Client: My target is the NlpC/P60 domain-containing protein from Leptospira perolatii: MTQQTRNVDISELEEGDLLFFDITGSGISHVDVYLKDQKFVHASVVKGVTVNSLQEKYYQEKFKSAGRILTVRKHEKD

The starting design is a 94-residue minibinder: SISEAAIERRWDIVKSTQVNFLERKVAEGADPREIYRLYRLVFGDGKEPPEAEVERVARTLSPEEIVEFARRGMEAGRPDLRALLRYYLIERPQ

Predicted structure:
């Protein structure tokens, strides 16, 4: 299980960063995508796609870490 | 900015993390009642389902079938999430 993200501090979140939550208390179980201004988007099989905020106590309490997708290719110049 | 492949990558991580969580619980021996409750917490509205519903699902579906429902539900939501991510990460002006 190779990690393909690197940790990002919550104060340095950027659009597209992944937010990892432990909803159940048994390990990371939920992932959402950060937008801006502490808001993120997630998919629910019940509600569809919705936008929520890290200012909500529920999400603050379940939040575990943020990750940024790693870019593995270098640009080439002639 | 972010390519279509980068959007699909994010979706794949979201789906795989949540589905793999349930698959891990199945491999650890969780029974169908436990798997269904976890499914509702992770993929649903986060509320405990009624006990009668838990019992009906547990008598009808295996743990593996419940995981497959979760996977199909994520795929059904893929178009909406992809559209939102494209809007915010590719198409929206700075």
């Amino acid at each position: 299980m190779t990690q393909q993200t690197r940790n990002v501090d919550i104060s340095e979140l950027e659009e597209g960063d992944l937010l990892f939550f432990d909803i159940t208390g048994s390990g990371i179980s939920h992932v959402d995508v950060y937008l801006k201004d502490q808001k993120f988007v997630h998919a629910s099989v019940v509600k569809g796609v919705t936008v929520n905020s890290l200012q909500e106590k529920y999400y603050q309490e379940k939040f575990k870490s943020a990750g940024r997708i790693l870019t593995v290719r270098k640009h080439e110049k002639d | 900015s972010i390519s279509e492949a980068a959007i699909e990558r994010r979706w794949d991580i979201v789906k795989s993390t949540q589905v793999n969580f349930l698959e891990r619980k199945v491999a650890e021996g969780a029974d169908p009642r436990e798997i269904y409750r976890l499914y509702r917490l992770v993929f649903g509205d986060g509320k405990e389902p009624p006990e009668a519903e838990v019992e009906r699902v547990a008598r009808t579906l295996s743990p593996e079938e419940i995981v497959e429902f979760a996977r199909r539900g994520m795929e059904a939501g893929r178009p909406d999430l992809r559209a939102l991510l494209r809007y915010y990460l590719i198409e929206r002006p700075q």

Where does it sit?

Consultant: Binder helices 1 and 4 cover target strands bearing Leu18, Val31, Val33, Val41 and Val49, while helix 2 reaches the loops around target Thr24 and Val45. All structures and binding effects here are computed predictions, not laboratory measurements.

Client: The first step is G44Q. This binder loop glycine grazes target Ser44, Val45 and Val46. Is the variant tighter or looser?

Consultant: Neither; predicted affinity is about the same. Gln44 rests against target Val46, apparently to little benefit, so the starting design remains the current lead.

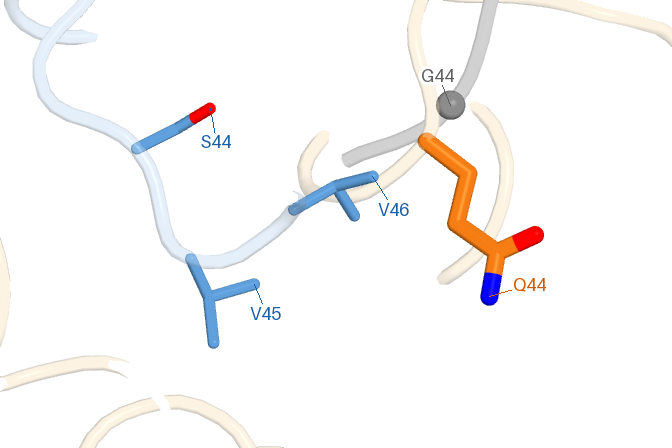
G44Q beside target Ser44, Val45 and Val46, with the old side chain gray, the new one orange and target residues blue. The close-ups each come from a single predicted structure, whose polar contacts are dashed; some don't hold up in repeat predictions, and the text doesn't count them.

Client: In helix 2, Leu41 leans on target Thr24. Does binding survive L41I intact?

Consultant: Yes, predicted binding holds. Ile41 meets target Ile23 instead, probably an even trade. Leucine stays.

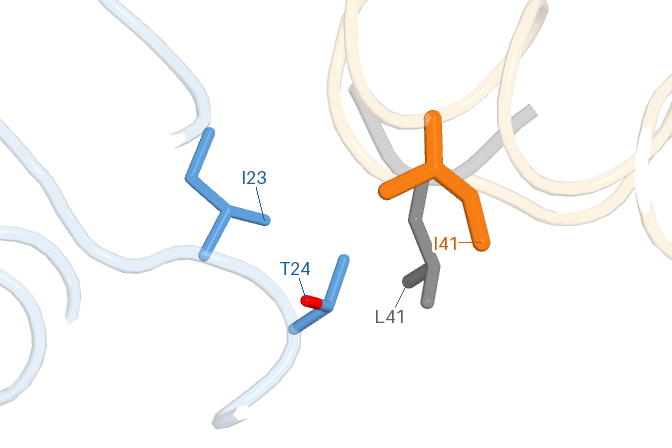
L41I with target Ile23 and Thr24.

Client: Asp80, in helix 4, just brushes target Val49. Does D80Y weaken or strengthen binding?

Consultant: It strengthens predicted binding and joins the current lead. Tyr80 also only brushes that valine, and binder Leu81 loses contact with it, so contacts don't explain the gain. An uncharged ring may suit this hydrophobic neighborhood better than a carboxylate.

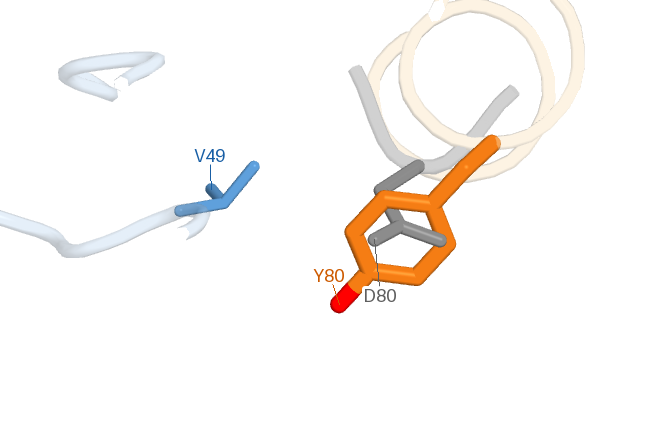
D80Y with target Val49.

Client: Arg9, in helix 1, lies against target Ile69. Is R9Y tighter or looser than the current lead?

Consultant: Looser, as modelled, so arginine stays. Tyr9 keeps Ile69 and adds packing and a backbone hydrogen bond with target Gln3. Those additions leave the decline unexplained.

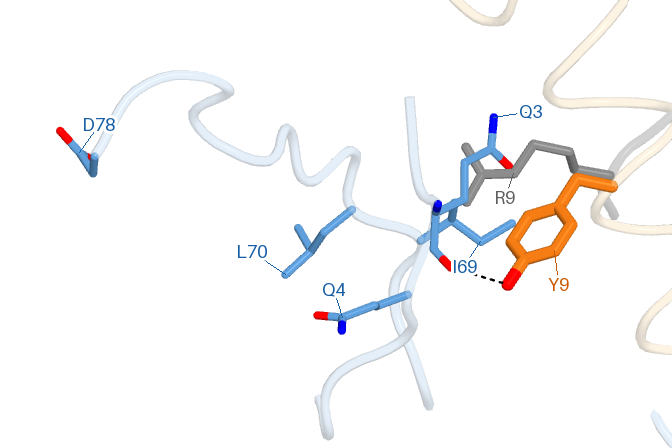
R9Y with target Gln3, Gln4, Ile69, Leu70 and Asp78.

Client: Leu89, in helix 4, touches target Glu15 and Gly16. Does binding come through L89F intact?

Consultant: No, it is predicted to weaken, and the change is dropped. Phe89 keeps both partners and reaches target Val33 and Leu35. Leucine's shape may fit better despite touching less.

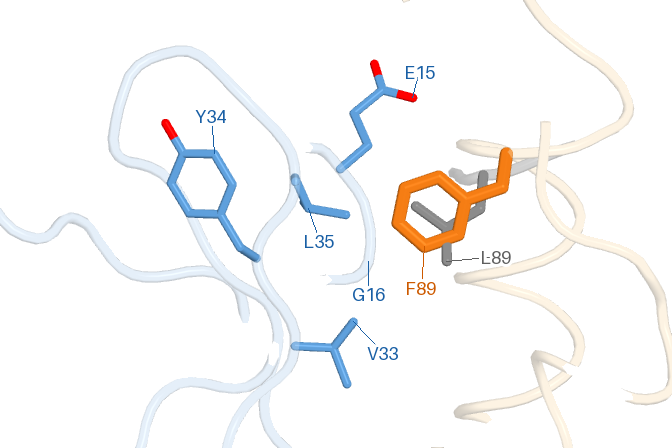
L89F with target Glu15, Gly16, Val33 and Leu35.

Client: Arg10, in helix 1, hydrogen-bonds to the target's Gly16 backbone and packs against Gly16, Leu18 and Ile69. Does R10F weaken or strengthen binding?

Consultant: It weakens computed binding, so Arg10 remains. Phe10 retains the packing and adds target Val33, but cannot make the hydrogen bond. Binder Gln18 also loses its bond to the target's Val31 backbone. Arginine probably suits this spot by combining a greasy stem with a polar tip.

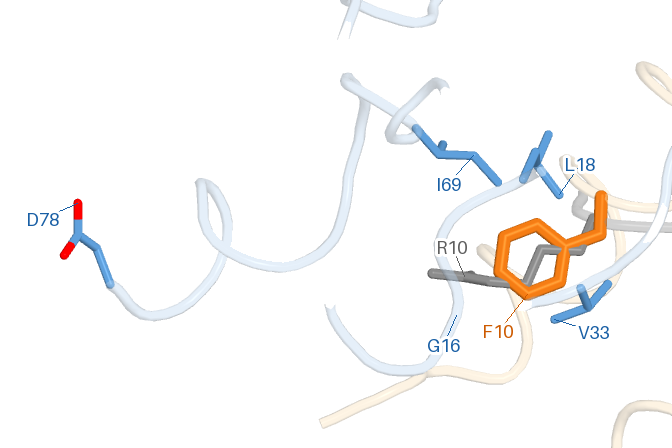
R10F with target Gly16, Leu18, Val33 and Ile69.

Client: In the current lead, helix 4's Leu81 sits against target Ala43. Is L81Q tighter or looser?

Consultant: The prediction is looser, and leucine is kept. Gln81 finds no stable partner, and binder Leu89 slips off target Gly16. A polar amide likely suits this nonpolar patch poorly.

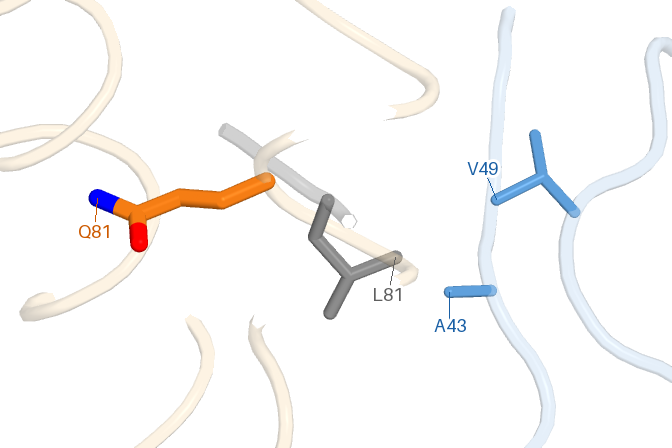
L81Q with target Ala43 and Val49.

Client: Gln18, in helix 1, packs against target His30 and hydrogen-bonds to it and to the Val31 backbone. Does binding survive Q18M?

Consultant: No, predicted binding weakens sharply, and the change is discarded. The variant cannot be placed reliably on the target, so any explanation is tentative. A long side chain lacking glutamine's polar tip may be hard to accommodate here.

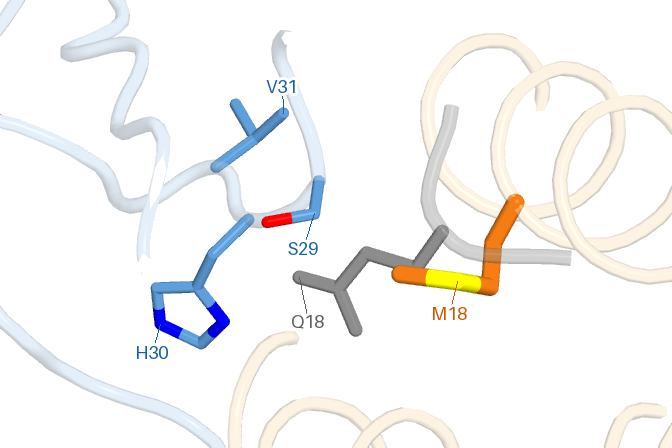
Q18M laid onto the earlier design's pose, with target Ser29, His30 and Val31.

Client: Val14, on the same helix, contacts target Val31. Does V14L weaken or strengthen binding?

Consultant: It weakens in the prediction, so valine stays. Leu14 still meets Val31, but binder Val42 loses its backbone hydrogen bond to target His30. The larger side chain may nudge the surfaces apart.

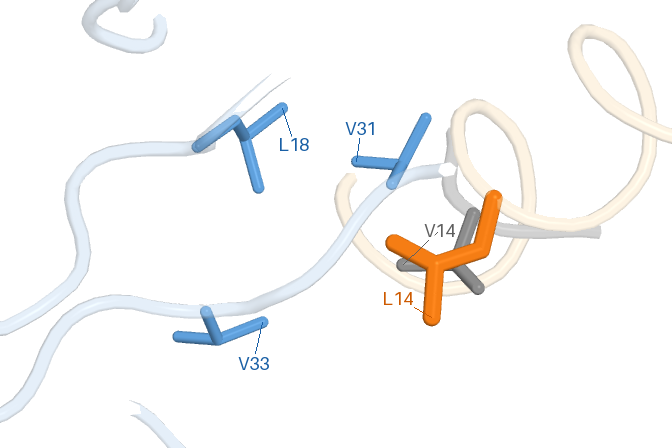
V14L with target Leu18, Val31 and Val33.

Client: Back to binder Leu89, against target Glu15 and Gly16. Is L89M tighter or looser?

Consultant: It is expected to be looser and isn't kept. Met89 has the same partners, so contacts offer no reason. Together with the phenylalanine result, this suggests leucine's compact, branched shape matters.

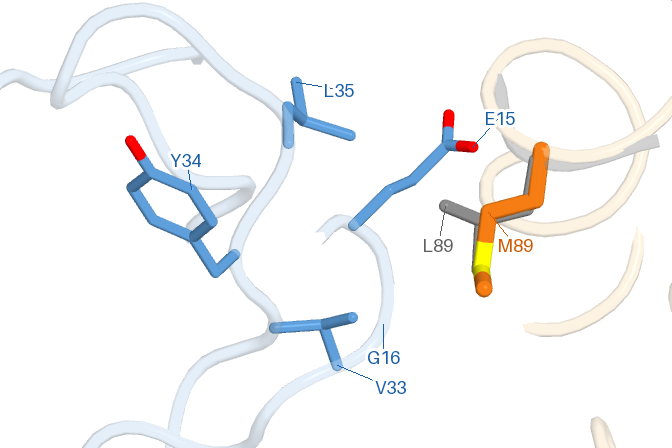
L89M with target Glu15, Gly16, Val33 and Leu35.

Client: Phe43, in helix 2, makes a backbone hydrogen bond to target Ser44. Is binding intact after F43N?

Consultant: Yes, modelled binding is about level. Asn43 keeps that bond, touches target Val45 and hydrogen-bonds to its backbone, while other contacts come and go. The ring seems dispensable, but the current lead retains it.

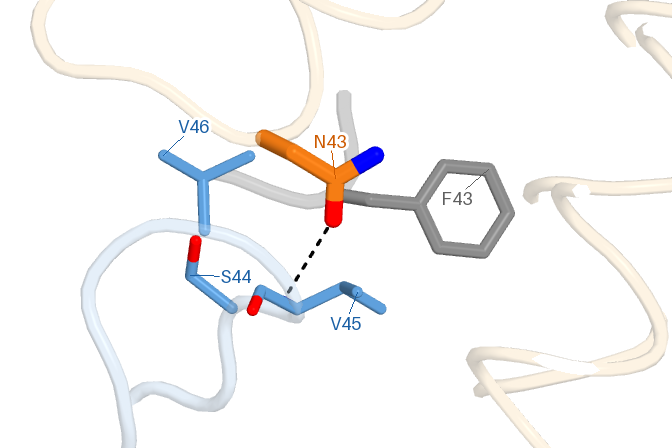
F43N with target Ser44, Val45 and Val46.

Client: Gly77, in helix 4, has no lasting target contact. Does G77L weaken or strengthen binding?

Consultant: It strengthens predicted binding and is carried forward with Tyr80. Leu77 nestles against target Ala43, Ser44, Val45, Gly48 and Val49, and nearby packing rearranges. It likely fills space that glycine leaves empty, and leucine also favors a helix more.

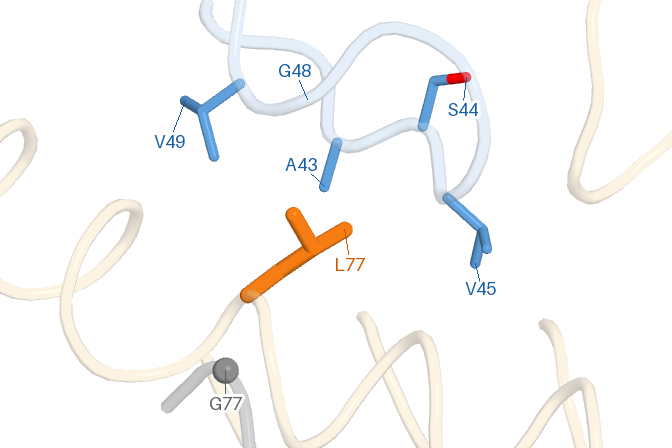
G77L with target Ala43, Ser44, Val45, Gly48 and Val49.

Client: Pro93, at the end of helix 4, has no regular target partner either. Is P93N tighter or looser?

Consultant: Tighter, by prediction, so it enters the current lead. Asn93 hydrogen-bonds to target Glu15, which also forms a salt bridge with binder Arg92. The amide can donate a bond that proline cannot, which plausibly explains the gain.

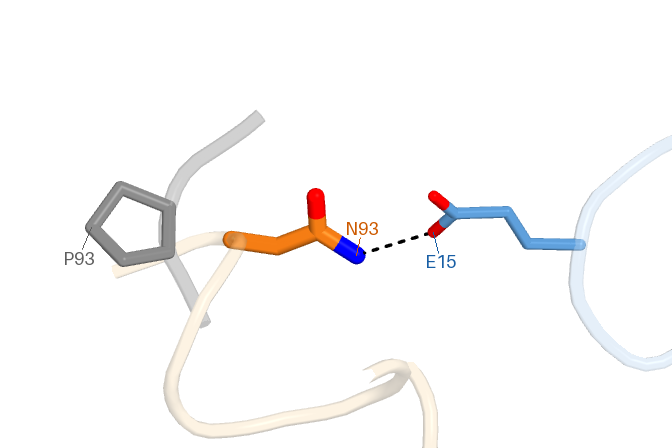
P93N with target Glu15.

Client: Binder Gln18 still hydrogen-bonds to target His30 and the Val31 backbone. Does binding survive Q18P?

Consultant: Yes, and it is predicted to improve, so proline is adopted. Pro18 gives up both bonds and only skims target Ser29. Meanwhile, binder Thr17 gains target Ser29 and His30, and binder Ile13 trades target Ile69 for Val31. A compact residue may let helix 1 settle differently. Lost hydrogen bonds alone therefore can't explain the methionine result.

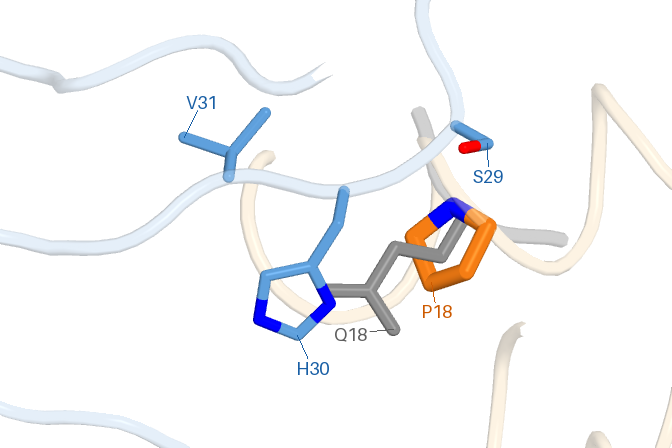
Q18P with target Ser29, His30 and Val31.

Client: Binder Leu41 now only grazes target Ile23, Thr24 and Tyr58. Does L41P weaken or strengthen binding?

Consultant: Neither; predicted binding is steady, and leucine stays. Pro41 grazes the same residues. With isoleucine also tolerated, this position seems to contribute little.

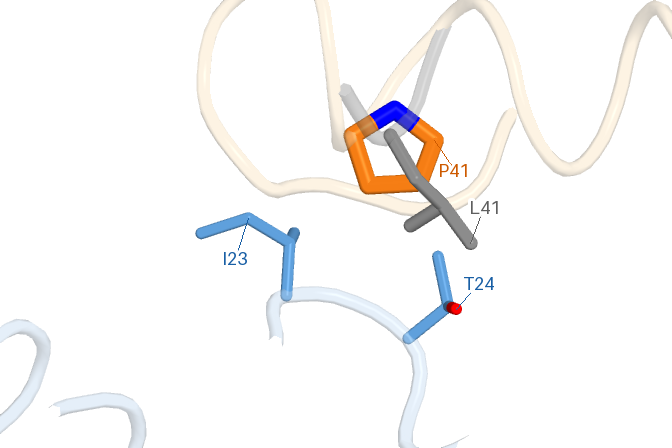
L41P with target Ile23 and Thr24.

Client: Glu48, in a binder loop, makes no consistent target contact. Is E48L tighter or looser?

Consultant: Neither; computed affinity roughly matches the current lead, which is retained. Leu48 is also out of reach, the likely reason it matters so little.

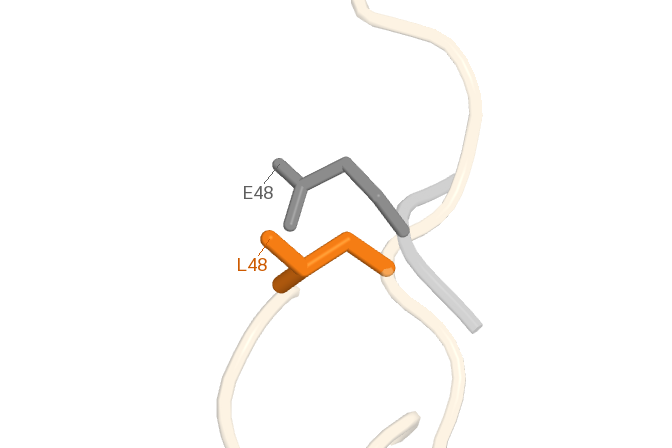
E48L, with no target residue close enough to draw.

Client: Lys15, in helix 1, also lacks a steady target contact. Does binding survive K15L intact?

Consultant: No, predicted binding falls steeply, so lysine stays. Leu15 has no partner either, yet binder Val14, Val42 and Leu81 lose their packing against target Val31, Ile23 and Val41, respectively. The effect looks indirect, perhaps through the binder's own fold.

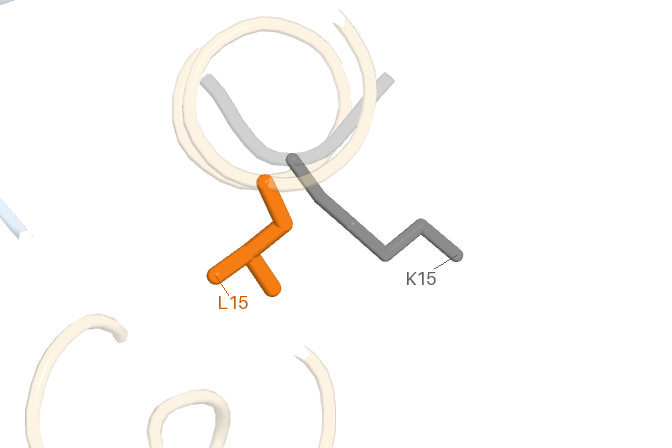
K15L, with no target residue near enough to show.

Client: Which design is best overall?

Consultant: The one carrying Q18P/G77L/D80Y/P93N, with a confidently modelled interface and far better predicted binding than the start: SISEAAIERRWDIVKSTPVNFLERKVAEGADPREIYRLYRLVFGDGKEPPEAEVERVARTLSPEEIVEFARRGMEALRPYLRALLRYYLIERNQ

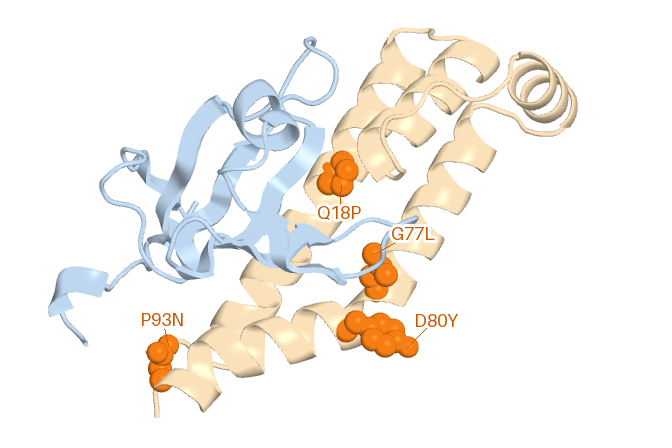
The final complex, with the target pale blue, the binder pale orange and side chains that differ from the start as orange spheres.

Client: What does this target want from a binder?

Consultant: The predictions favor a well-fitted hydrophobic center. On helix 4, Leu77, Tyr80, Leu81, Leu84 and Leu85 cover the patch around target Val33, Val41, Ala43 and Val49, with Leu89 against target Glu15 and Gly16. On helix 1, Ile13, Val14 and Thr17 gather around target Val31, and compact proline is preferred at binder position 18.

They also favor polar partners around that center: binder Arg10 for the target's Gly16 backbone, and binder Arg92 and Asn93 for target Glu15. Binder position 43 holds the target's Ser44 loop largely through its backbone, and binder positions 41, 43, 44 and 48 tolerate the substitutions tried.

In the binder, the predictions argue against aromatics at 9, 10 and 89, methionine at 18 or 89, extra bulk at 14 and a polar amide at 81. They also disfavor leucine in place of Lys15, even though that residue makes no steady contact with the target.